# Antibody variants against a FeoA-like domain

The site on this ferrous iron transporter FeoA-like domain-containing protein from Bacillota mixes exposed hydrophobic side chains with lysines and polar loops. An antibody must cover the nonpolar surface while leaving charged and hydrogen-bonding groups with either water or a partner.

Target sequence: MPLSMCQIGSTVILKDFMLSPELINRLYCLGMIKGAFIKVISVEYNGPMTIELLGSKIALGYDIISNIQVVTSKYHS

Starting antibody Fv: VH: QVQLVQSGAEVKKPGASVKVSCKAFGYTSDIYLIHWVRQAPGQGLEWVGWILNTSDFTNYAQKFQGRVTMTRDTSISTAYMELSRLRSDDTAVYYCARVSPYTQASDIWGQGTMVTVSS VL: DIQMTQSPSSVSASVGDRVTIACRASESIFKLLNWYQQRPGKAPQLLIYAASNLHSGVPSRFSGSGSGTDFTLTINSLQPEDFATYYCQQFGGEQYTFGGGTKLEIK

Computed backbone of the complex, before any changes:
Amino acid sequence: MPLSMCQIGSTVILKDFMLSPELINRLYCLGMIKGAFIKVISVEYNGPMTIELLGSKIALGYDIISNIQVVTSKYHS
Amino acid sequence: QVQLVQSGAEVKKPGASVKVSCKAFGYTSDIYLIHWVRQAPGQGLEWVGWILNTSDFTNYAQKFQGRVTMTRDTSISTAYMELSRLRSDDTAVYYCARVSPYTQASDIWGQGTMVTVSS
Amino acid sequence: DIQMTQSPSSVSASVGDRVTIACRASESIFKLLNWYQQRPGKAPQLLIYAASNLHSGVPSRFSGSGSGTDFTLTINSLQPEDFATYYCQQFGGEQYTFGGGTKLEIK
Repeated sequence: MPLSMCQIGSTVILKDFMLSPELINRLYCLGMIKGAFIKVISVEYNGPMTIELLGSKIALGYDIISNIQVVTSKYHS
Repeated sequence: QVQLVQSGAEVKKPGASVKVSCKAFGYTSDIYLIHWVRQAPGQGLEWVGWILNTSDFTNYAQKFQGRVTMTRDTSISTAYMELSRLRSDDTAVYYCARVSPYTQASDIWGQGTMVTVSS
Repeated sequence: DIQMTQSPSSVSASVGDRVTIACRASESIFKLLNWYQQRPGKAPQLLIYAASNLHSGVPSRFSGSGSGTDFTLTINSLQPEDFATYYCQQFGGEQYTFGGGTKLEIK
């Protein structure tokens, strides 16, 4: 599911990007790799999200978070 | 307080398969990765792969792609690593380790499972 | 694949000494590197995460530094219990490779 759809307080796992290689490289340097844990701190309606990654808070624009795929904490079969 | 307990030592012949279990004890409701890391006698640590505790989301080391399968049974908080077509250089201690969402590092390790492959 | 070169492979030092262990990545991994300690016959234990952050319960004599390709672990006042092998592990790529290890022997 897109990161943009995640609820405040949830912890999710980064799965994939639908972004340009240049932007992926920048996010990669922040620790946004496949399997990274992302905690959702705050979300503005159709606006930026603040996440926690490696103990740091990062603000991401809607066009970025709508193009990041994540796996949620719910159990799946 | 969280503890990982692995299945017992295994002795296998070349060509066989082995399946090692890693059971989590303690109160953990969080999402986490279980890493598998092996260590041949007298050698360094070698990453085998990881599995998400809640789904079939996996990532395998390229060296083991096609020979390793990682699974989980969430109802008993247990992860498994199965290695097929065993050969003598697969003889190692196999560790499972939890990756914390806070550190993104392996902060809790199982005791290790010795797998010996000999003819 | 990102290769990790760890040096030295072994070092002998005395109690109270300062010891520095290095890891070099074949390409930039920013700060995406962890340090582990493994005492003889034991599972590894986390020391440092994300290059420089001390894990809970780890003595302050341990410190980590570096970014990009060059990383160091420093032990400022070596104690007898620090006899162990030390490994770095990168997580800047999809393959979570370890360095070859540094065995620390106390004189």

All structures and binding outcomes here are computed, not measured. Numbering is sequential along each chain, not by an antibody scheme. Antibody residues are marked heavy-chain or light-chain, and unmarked residues belong to the target. Each design is compared with the parent sequence, the best one so far.

## Heavy-chain L33I and P101S

Heavy-chain L33 in CDR-H1 rests against G35 and F37, and heavy-chain P101 in CDR-H3 also meets F37. Predicted binding is essentially unchanged by the edits, and neither is kept. Both replacements preserve those contacts and the isoleucine adds I13, while heavy-chain I31 trades F37 for T72.

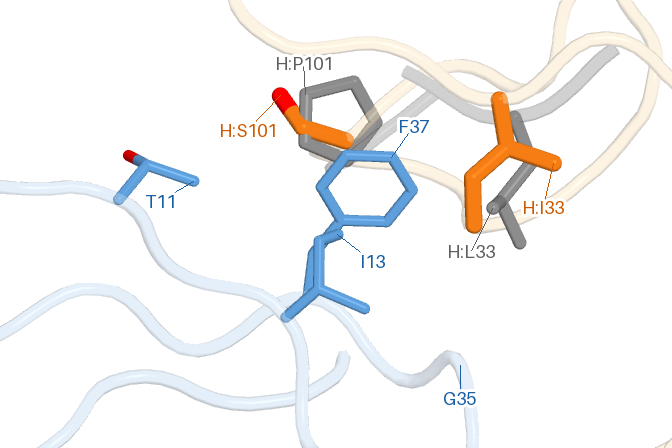
Heavy-chain L33I and P101S near I13, G35 and F37, with old side chains gray, new ones orange and target residues blue. These views use one predicted model apiece and draw its polar contacts as dashes; only those that persist from model to model count as bonds in the text.

## Heavy-chain L52V, S55D and P101S

In CDR-H2, heavy-chain L52 contacts I13 and V71, and heavy-chain S55 grazes V71. Heavy-chain P101 lies against F37. This design is predicted to bind far more tightly and becomes the parent sequence.

Valine keeps I13, serine keeps F37, aspartate meets V71, and light-chain E94 gains a salt bridge to K34. The smaller valine may ease the fit, and aspartate may suit the nearby lysines, but neither effect is isolated.

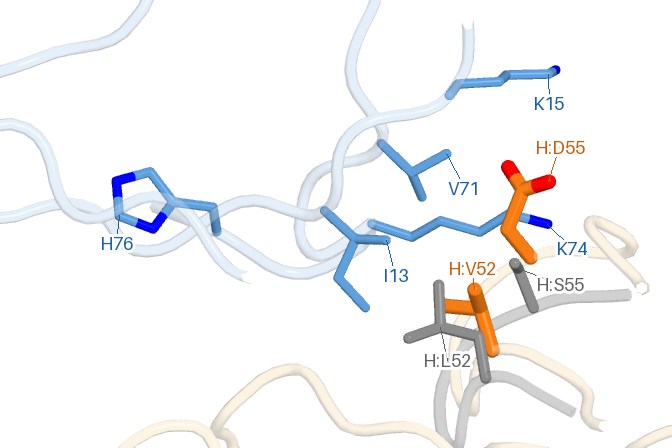
Heavy-chain L52V and S55D near I13, K15, V71 and K74.

## Heavy-chain V52W, D55I and S101Y

Heavy-chain V52, D55 and S101 touch I13, V71 and F37, respectively. With the replacements, predicted binding is much weaker. No reliable bound structure emerges, so crowding by the larger side chains is only a possibility.

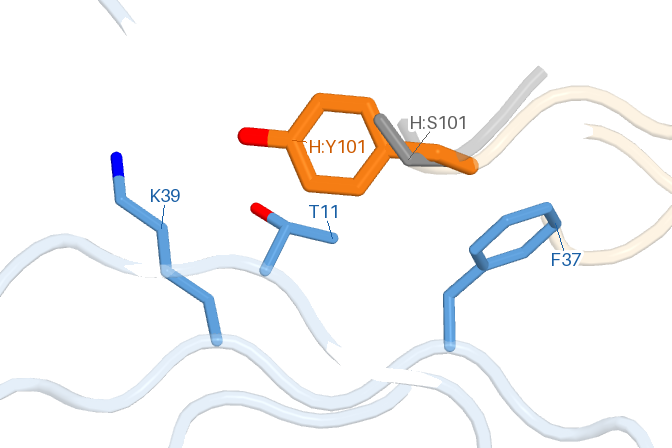
Heavy-chain S101Y near T11, F37 and K39.

## Heavy-chain L33I and light-chain Y96I

Heavy-chain L33 covers I13, G35 and F37, while light-chain Y96 in CDR-L3 hydrogen-bonds to the K34 backbone. The edits are expected to enhance affinity and are carried forward.

Heavy-chain I33 keeps the same partners, and light-chain I96 makes no lasting contact. Light-chain E94 exchanges its salt bridge for a hydrogen bond to Y28, and heavy-chain Q104 loses its bond to the F37 backbone. These contacts do not explain the gain.

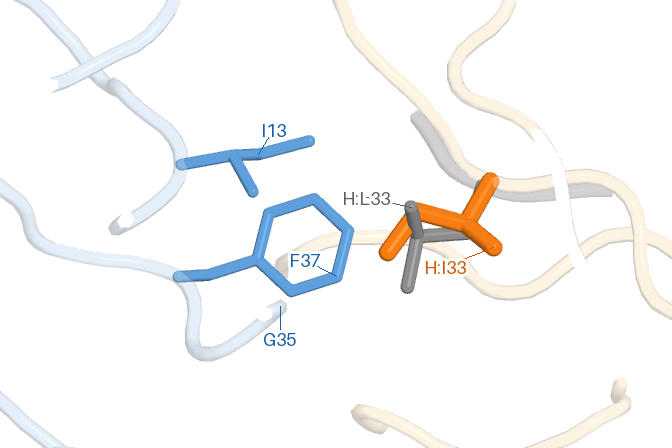
Heavy-chain L33I near I13, G35 and F37.

## Heavy-chain Q104I and light-chain F91W

Heavy-chain Q104 in CDR-H3 contacts F37 and L54, and light-chain F91 in CDR-L3 contacts L54. The pair of edits is computed to be neutral and is not retained. Isoleucine holds only L54, and tryptophan meets I33 instead of L54, so gains and losses may cancel.

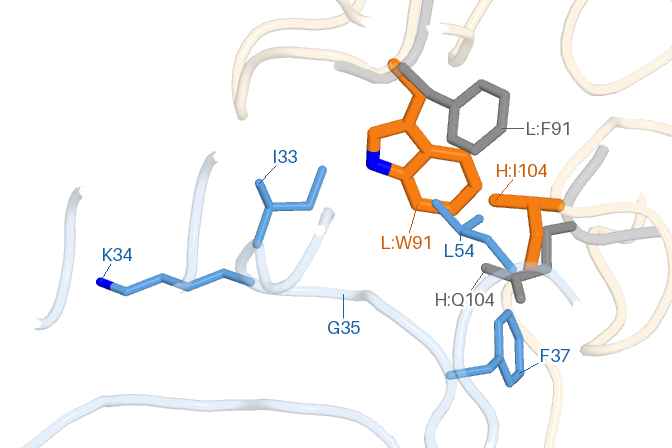
Heavy-chain Q104I and light-chain F91W near I33, F37 and L54.

## Heavy-chain S100P and S101G, light-chain G92Y

Heavy-chain S100 brushes F37, heavy-chain S101 sits against it, and light-chain G92 grazes I33. The design is predicted to bind more weakly. Tyrosine reaches Y28, but proline and glycine only skim F37, and heavy-chain Q104 leaves it. Poorer coverage of that ring may contribute.

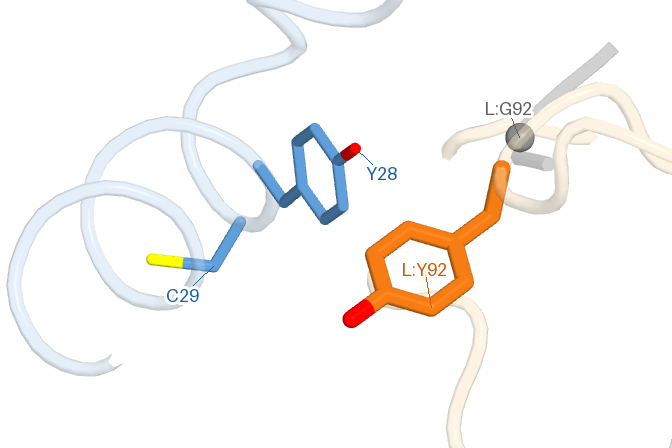
Light-chain G92Y near Y28 and C29.

## Heavy-chain D55F and F57S

Heavy-chain D55 touches V71, while heavy-chain F57 in CDR-H2 spans I13, L14, K15, K34 and V71. The edits are expected to reduce affinity sharply. The new phenylalanine contacts V71 and H76, but serine retains only a glancing contact with V71. Losing the original ring's broad packing is the likely cost.

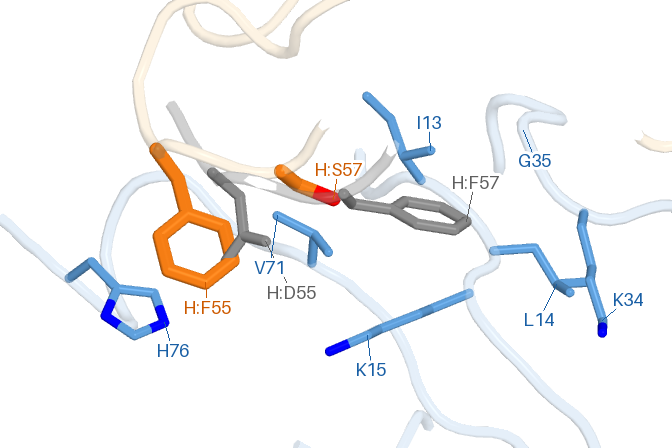
Heavy-chain D55F and F57S near I13, K15, K34, V71 and H76.

## Heavy-chain F57I, light-chain L32N and G93A

Heavy-chain F57 covers the patch around I13 and K15, light-chain L32 in CDR-L1 meets L54, and light-chain G93 brushes I33. The combination is computed to be strongly unfavorable.

Isoleucine reaches only K15, while asparagine and alanine make marginal contacts. Hydrophobicity alone seems not to replace a flat aromatic ring, although the light-chain edits may share the cost.

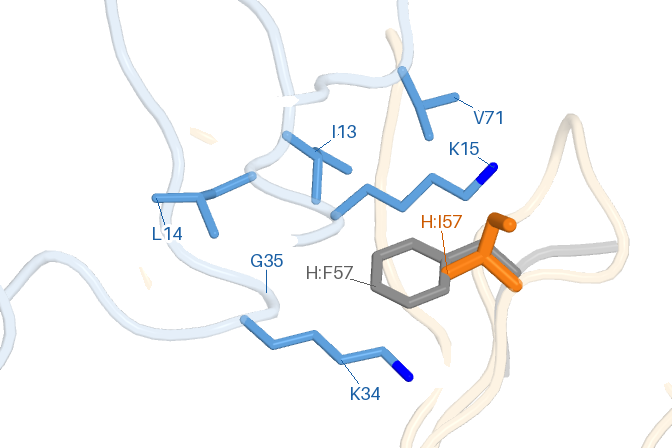
Heavy-chain F57I near I13, K15, K34 and V71.

## Heavy-chain S29M and S100W, light-chain E94Y

Heavy-chain S29 and S100 lightly touch S73 and F37, respectively. Light-chain E94 hydrogen-bonds to Y28 and lies along K34. Predicted binding is weaker after the edits. Neither methionine nor tryptophan finds a stable partner, and tyrosine keeps K34 but loses the hydrogen bond. The added bulk apparently buries little of the target.

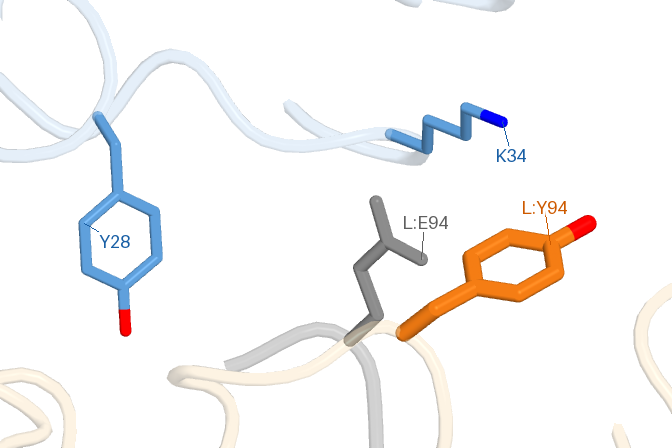
Light-chain E94Y near Y28 and K34.

## Heavy-chain Y102D and Q104L

In CDR-H3, heavy-chain Y102 has no persistent target contact, and heavy-chain Q104 touches F37 and L54. The edits are computed to be favorable, and both enter the parent sequence.

Leucine keeps both partners, and aspartate has none. Elsewhere, heavy-chain T54 gains Y75, and heavy-chain R72 in the framework bonds to the H76 backbone. Leucine plausibly suits two nonpolar neighbors better than an amide does, though the added negative charge may also help.

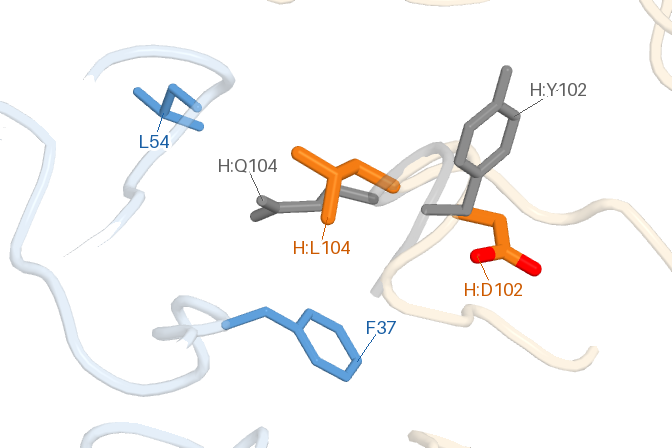
Heavy-chain Y102D and Q104L, shown with F37 and L54.

## Heavy-chain S101R and light-chain G92I

Heavy-chain S101 rests on F37, and light-chain G92 skims I33. This design is predicted to bind far more weakly. Arginine keeps F37 and hydrogen-bonds to T11, and isoleucine reaches Y28. However, heavy-chain I31 loses T11 and heavy-chain F57 loses I13, suggesting that the larger residues disturb existing packing.

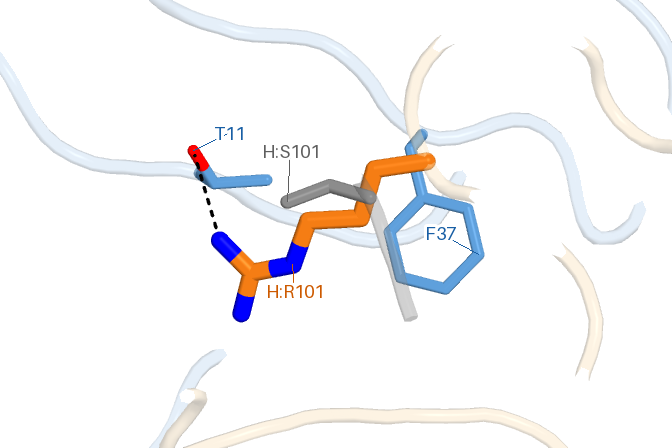
Heavy-chain S101R near T11 and F37.

## Heavy-chain I31P and light-chain G93S

Heavy-chain I31 in CDR-H1 contacts T11, I13, V71, T72 and S73, while light-chain G93 grazes Y28 and I33. The edits are expected to reduce affinity. Proline retains only I13 and T72, whereas serine's contacts match glycine's, making the proline the likelier cause.

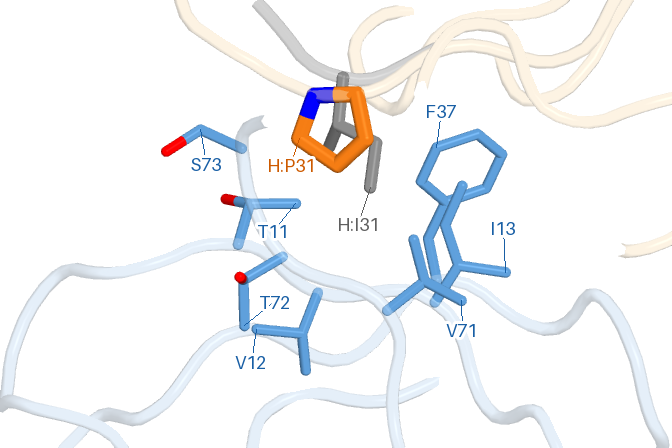
Heavy-chain I31P near T11, I13, V71, T72 and S73.

## Heavy-chain S101I and light-chain L32I

Heavy-chain S101 touches F37, and light-chain L32 touches L54. With isoleucine at both positions, predicted binding is much weaker. Both contacts persist, but heavy-chain I101 gains T11 as heavy-chain I31 loses T11 and S73. The two heavy-chain residues may compete for space.

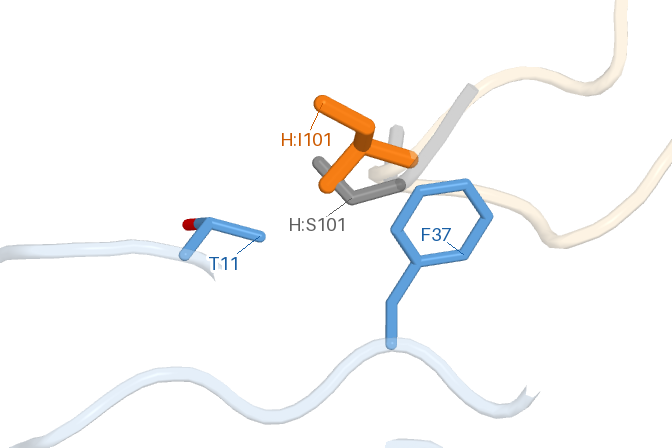
Heavy-chain S101I near T11 and F37.

## Heavy-chain I31L and V52L

Heavy-chain I31 spans T11, I13 and V71 through S73, and heavy-chain V52 meets I13. The edits are computed to be highly unfavorable.

Heavy-chain L31 contacts V12, I13 and T72, and heavy-chain L52 adds V71. Meanwhile, heavy-chain T54 loses T72, S73 and Y75. Since the edits preserve nonpolar character, side-chain shape probably matters here.

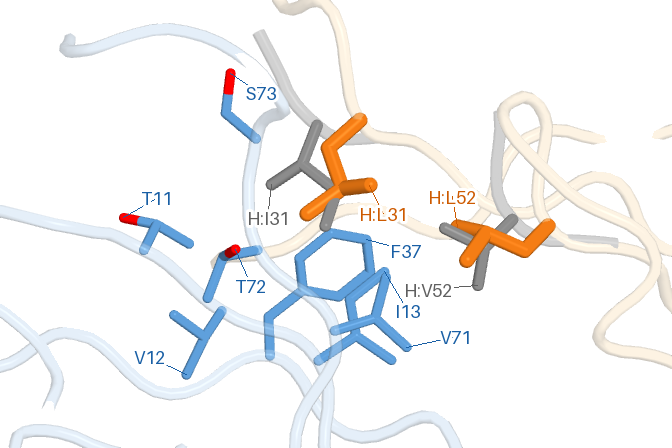
Heavy-chain I31L and V52L near V12, I13, V71 and T72.

## Heavy-chain T54V and light-chain G92F

Heavy-chain T54 in CDR-H2 hydrogen-bonds to the T72 backbone and contacts S73 and Y75, while light-chain G92 brushes I33. The design is predicted to bind more weakly. Valine keeps only S73, and phenylalanine scarcely reaches Y28 and I33. Valine resembles threonine in shape, so the missing hydroxyl is a plausible cause.

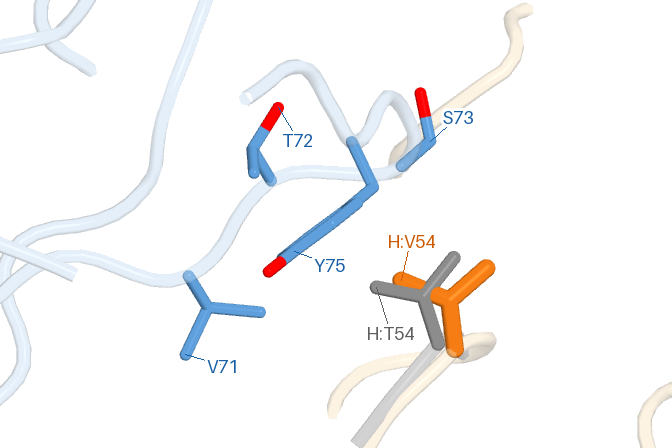
Heavy-chain T54V near T72, S73 and Y75.

## Heavy-chain I33L and F57E

Heavy-chain I33 lies against I13, G35 and F37, and heavy-chain F57 against I13, K15, K34 and V71. The edits are expected to reduce affinity greatly, and the complex cannot be modelled with confidence. Leucine is tolerated in earlier designs, which points to glutamate as a poor substitute for the ring, despite the adjacent lysines.

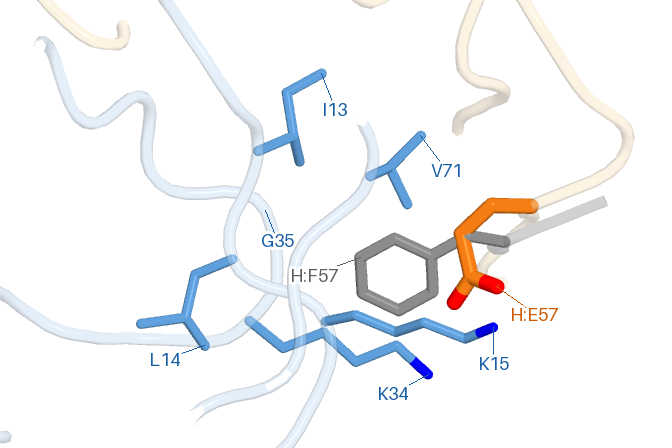
Heavy-chain F57E near I13, K15, K34 and V71.

## Heavy-chain T54V and light-chain I96Y

Heavy-chain T54 bonds to the T72 backbone and touches S73 and Y75, whereas light-chain I96 has no stable partner. Predicted binding is weaker with these edits. Tyrosine bonds to the K34 backbone and light-chain E94 regains its salt bridge, but valine loses T72 and Y75. The heavy-chain framework also releases Y75 and H76, and the losses along this loop may outweigh the gains.

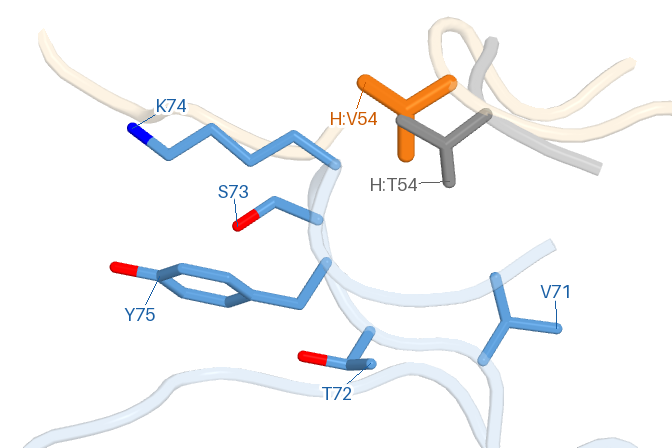
Heavy-chain T54V near T72, S73, K74 and Y75.

## The preferred sequence and its interface

The best design overall carries heavy-chain L33I, L52V, S55D, P101S, Y102D and Q104L, with light-chain Y96I. It is predicted to bind far more tightly than the starting antibody, and its interface is modelled with confidence.

Final sequence: VH: QVQLVQSGAEVKKPGASVKVSCKAFGYTSDIYIIHWVRQAPGQGLEWVGWIVNTDDFTNYAQKFQGRVTMTRDTSISTAYMELSRLRSDDTAVYYCARVSSDTLASDIWGQGTMVTVSS VL: DIQMTQSPSSVSASVGDRVTIACRASESIFKLLNWYQQRPGKAPQLLIYAASNLHSGVPSRFSGSGSGTDFTLTINSLQPEDFATYYCQQFGGEQITFGGGTKLEIK

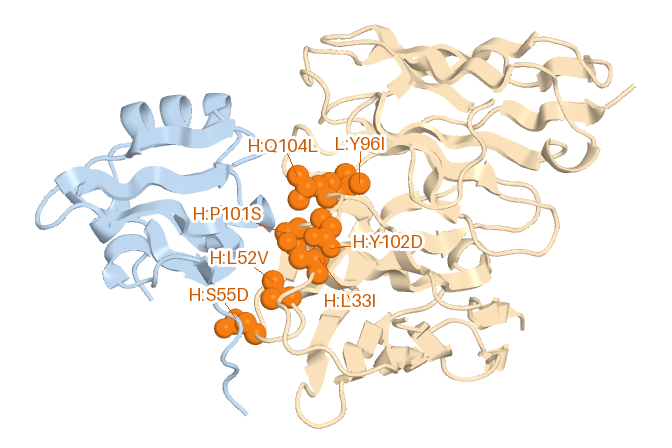
The final complex, with the target pale blue, the antibody pale orange and side chains that differ from the start as orange spheres.

The predictions favor closely fitted nonpolar side chains around I13, V71 and F37: an aromatic ring at heavy-chain 57, β-branched residues at heavy-chain 31, 33 and 52, and leucine at heavy-chain 104, which shares L54 with light-chain L32. Polar residues complete the modelled interface. Heavy-chain T54 bonds to the T72 backbone, heavy-chain D55 forms a salt bridge with K15, and light-chain E94 bonds to the K34 backbone. A small serine suits heavy-chain 101 beside F37.

Because the edits come in groups, preferences at single positions remain inferences. Within that limit, the predictions disfavor removing the heavy-chain F57 ring or T54 hydroxyl, reshaping heavy-chain I31, and placing large side chains at heavy-chain 52 or 101 or at light-chain 92, even when they add contacts of their own.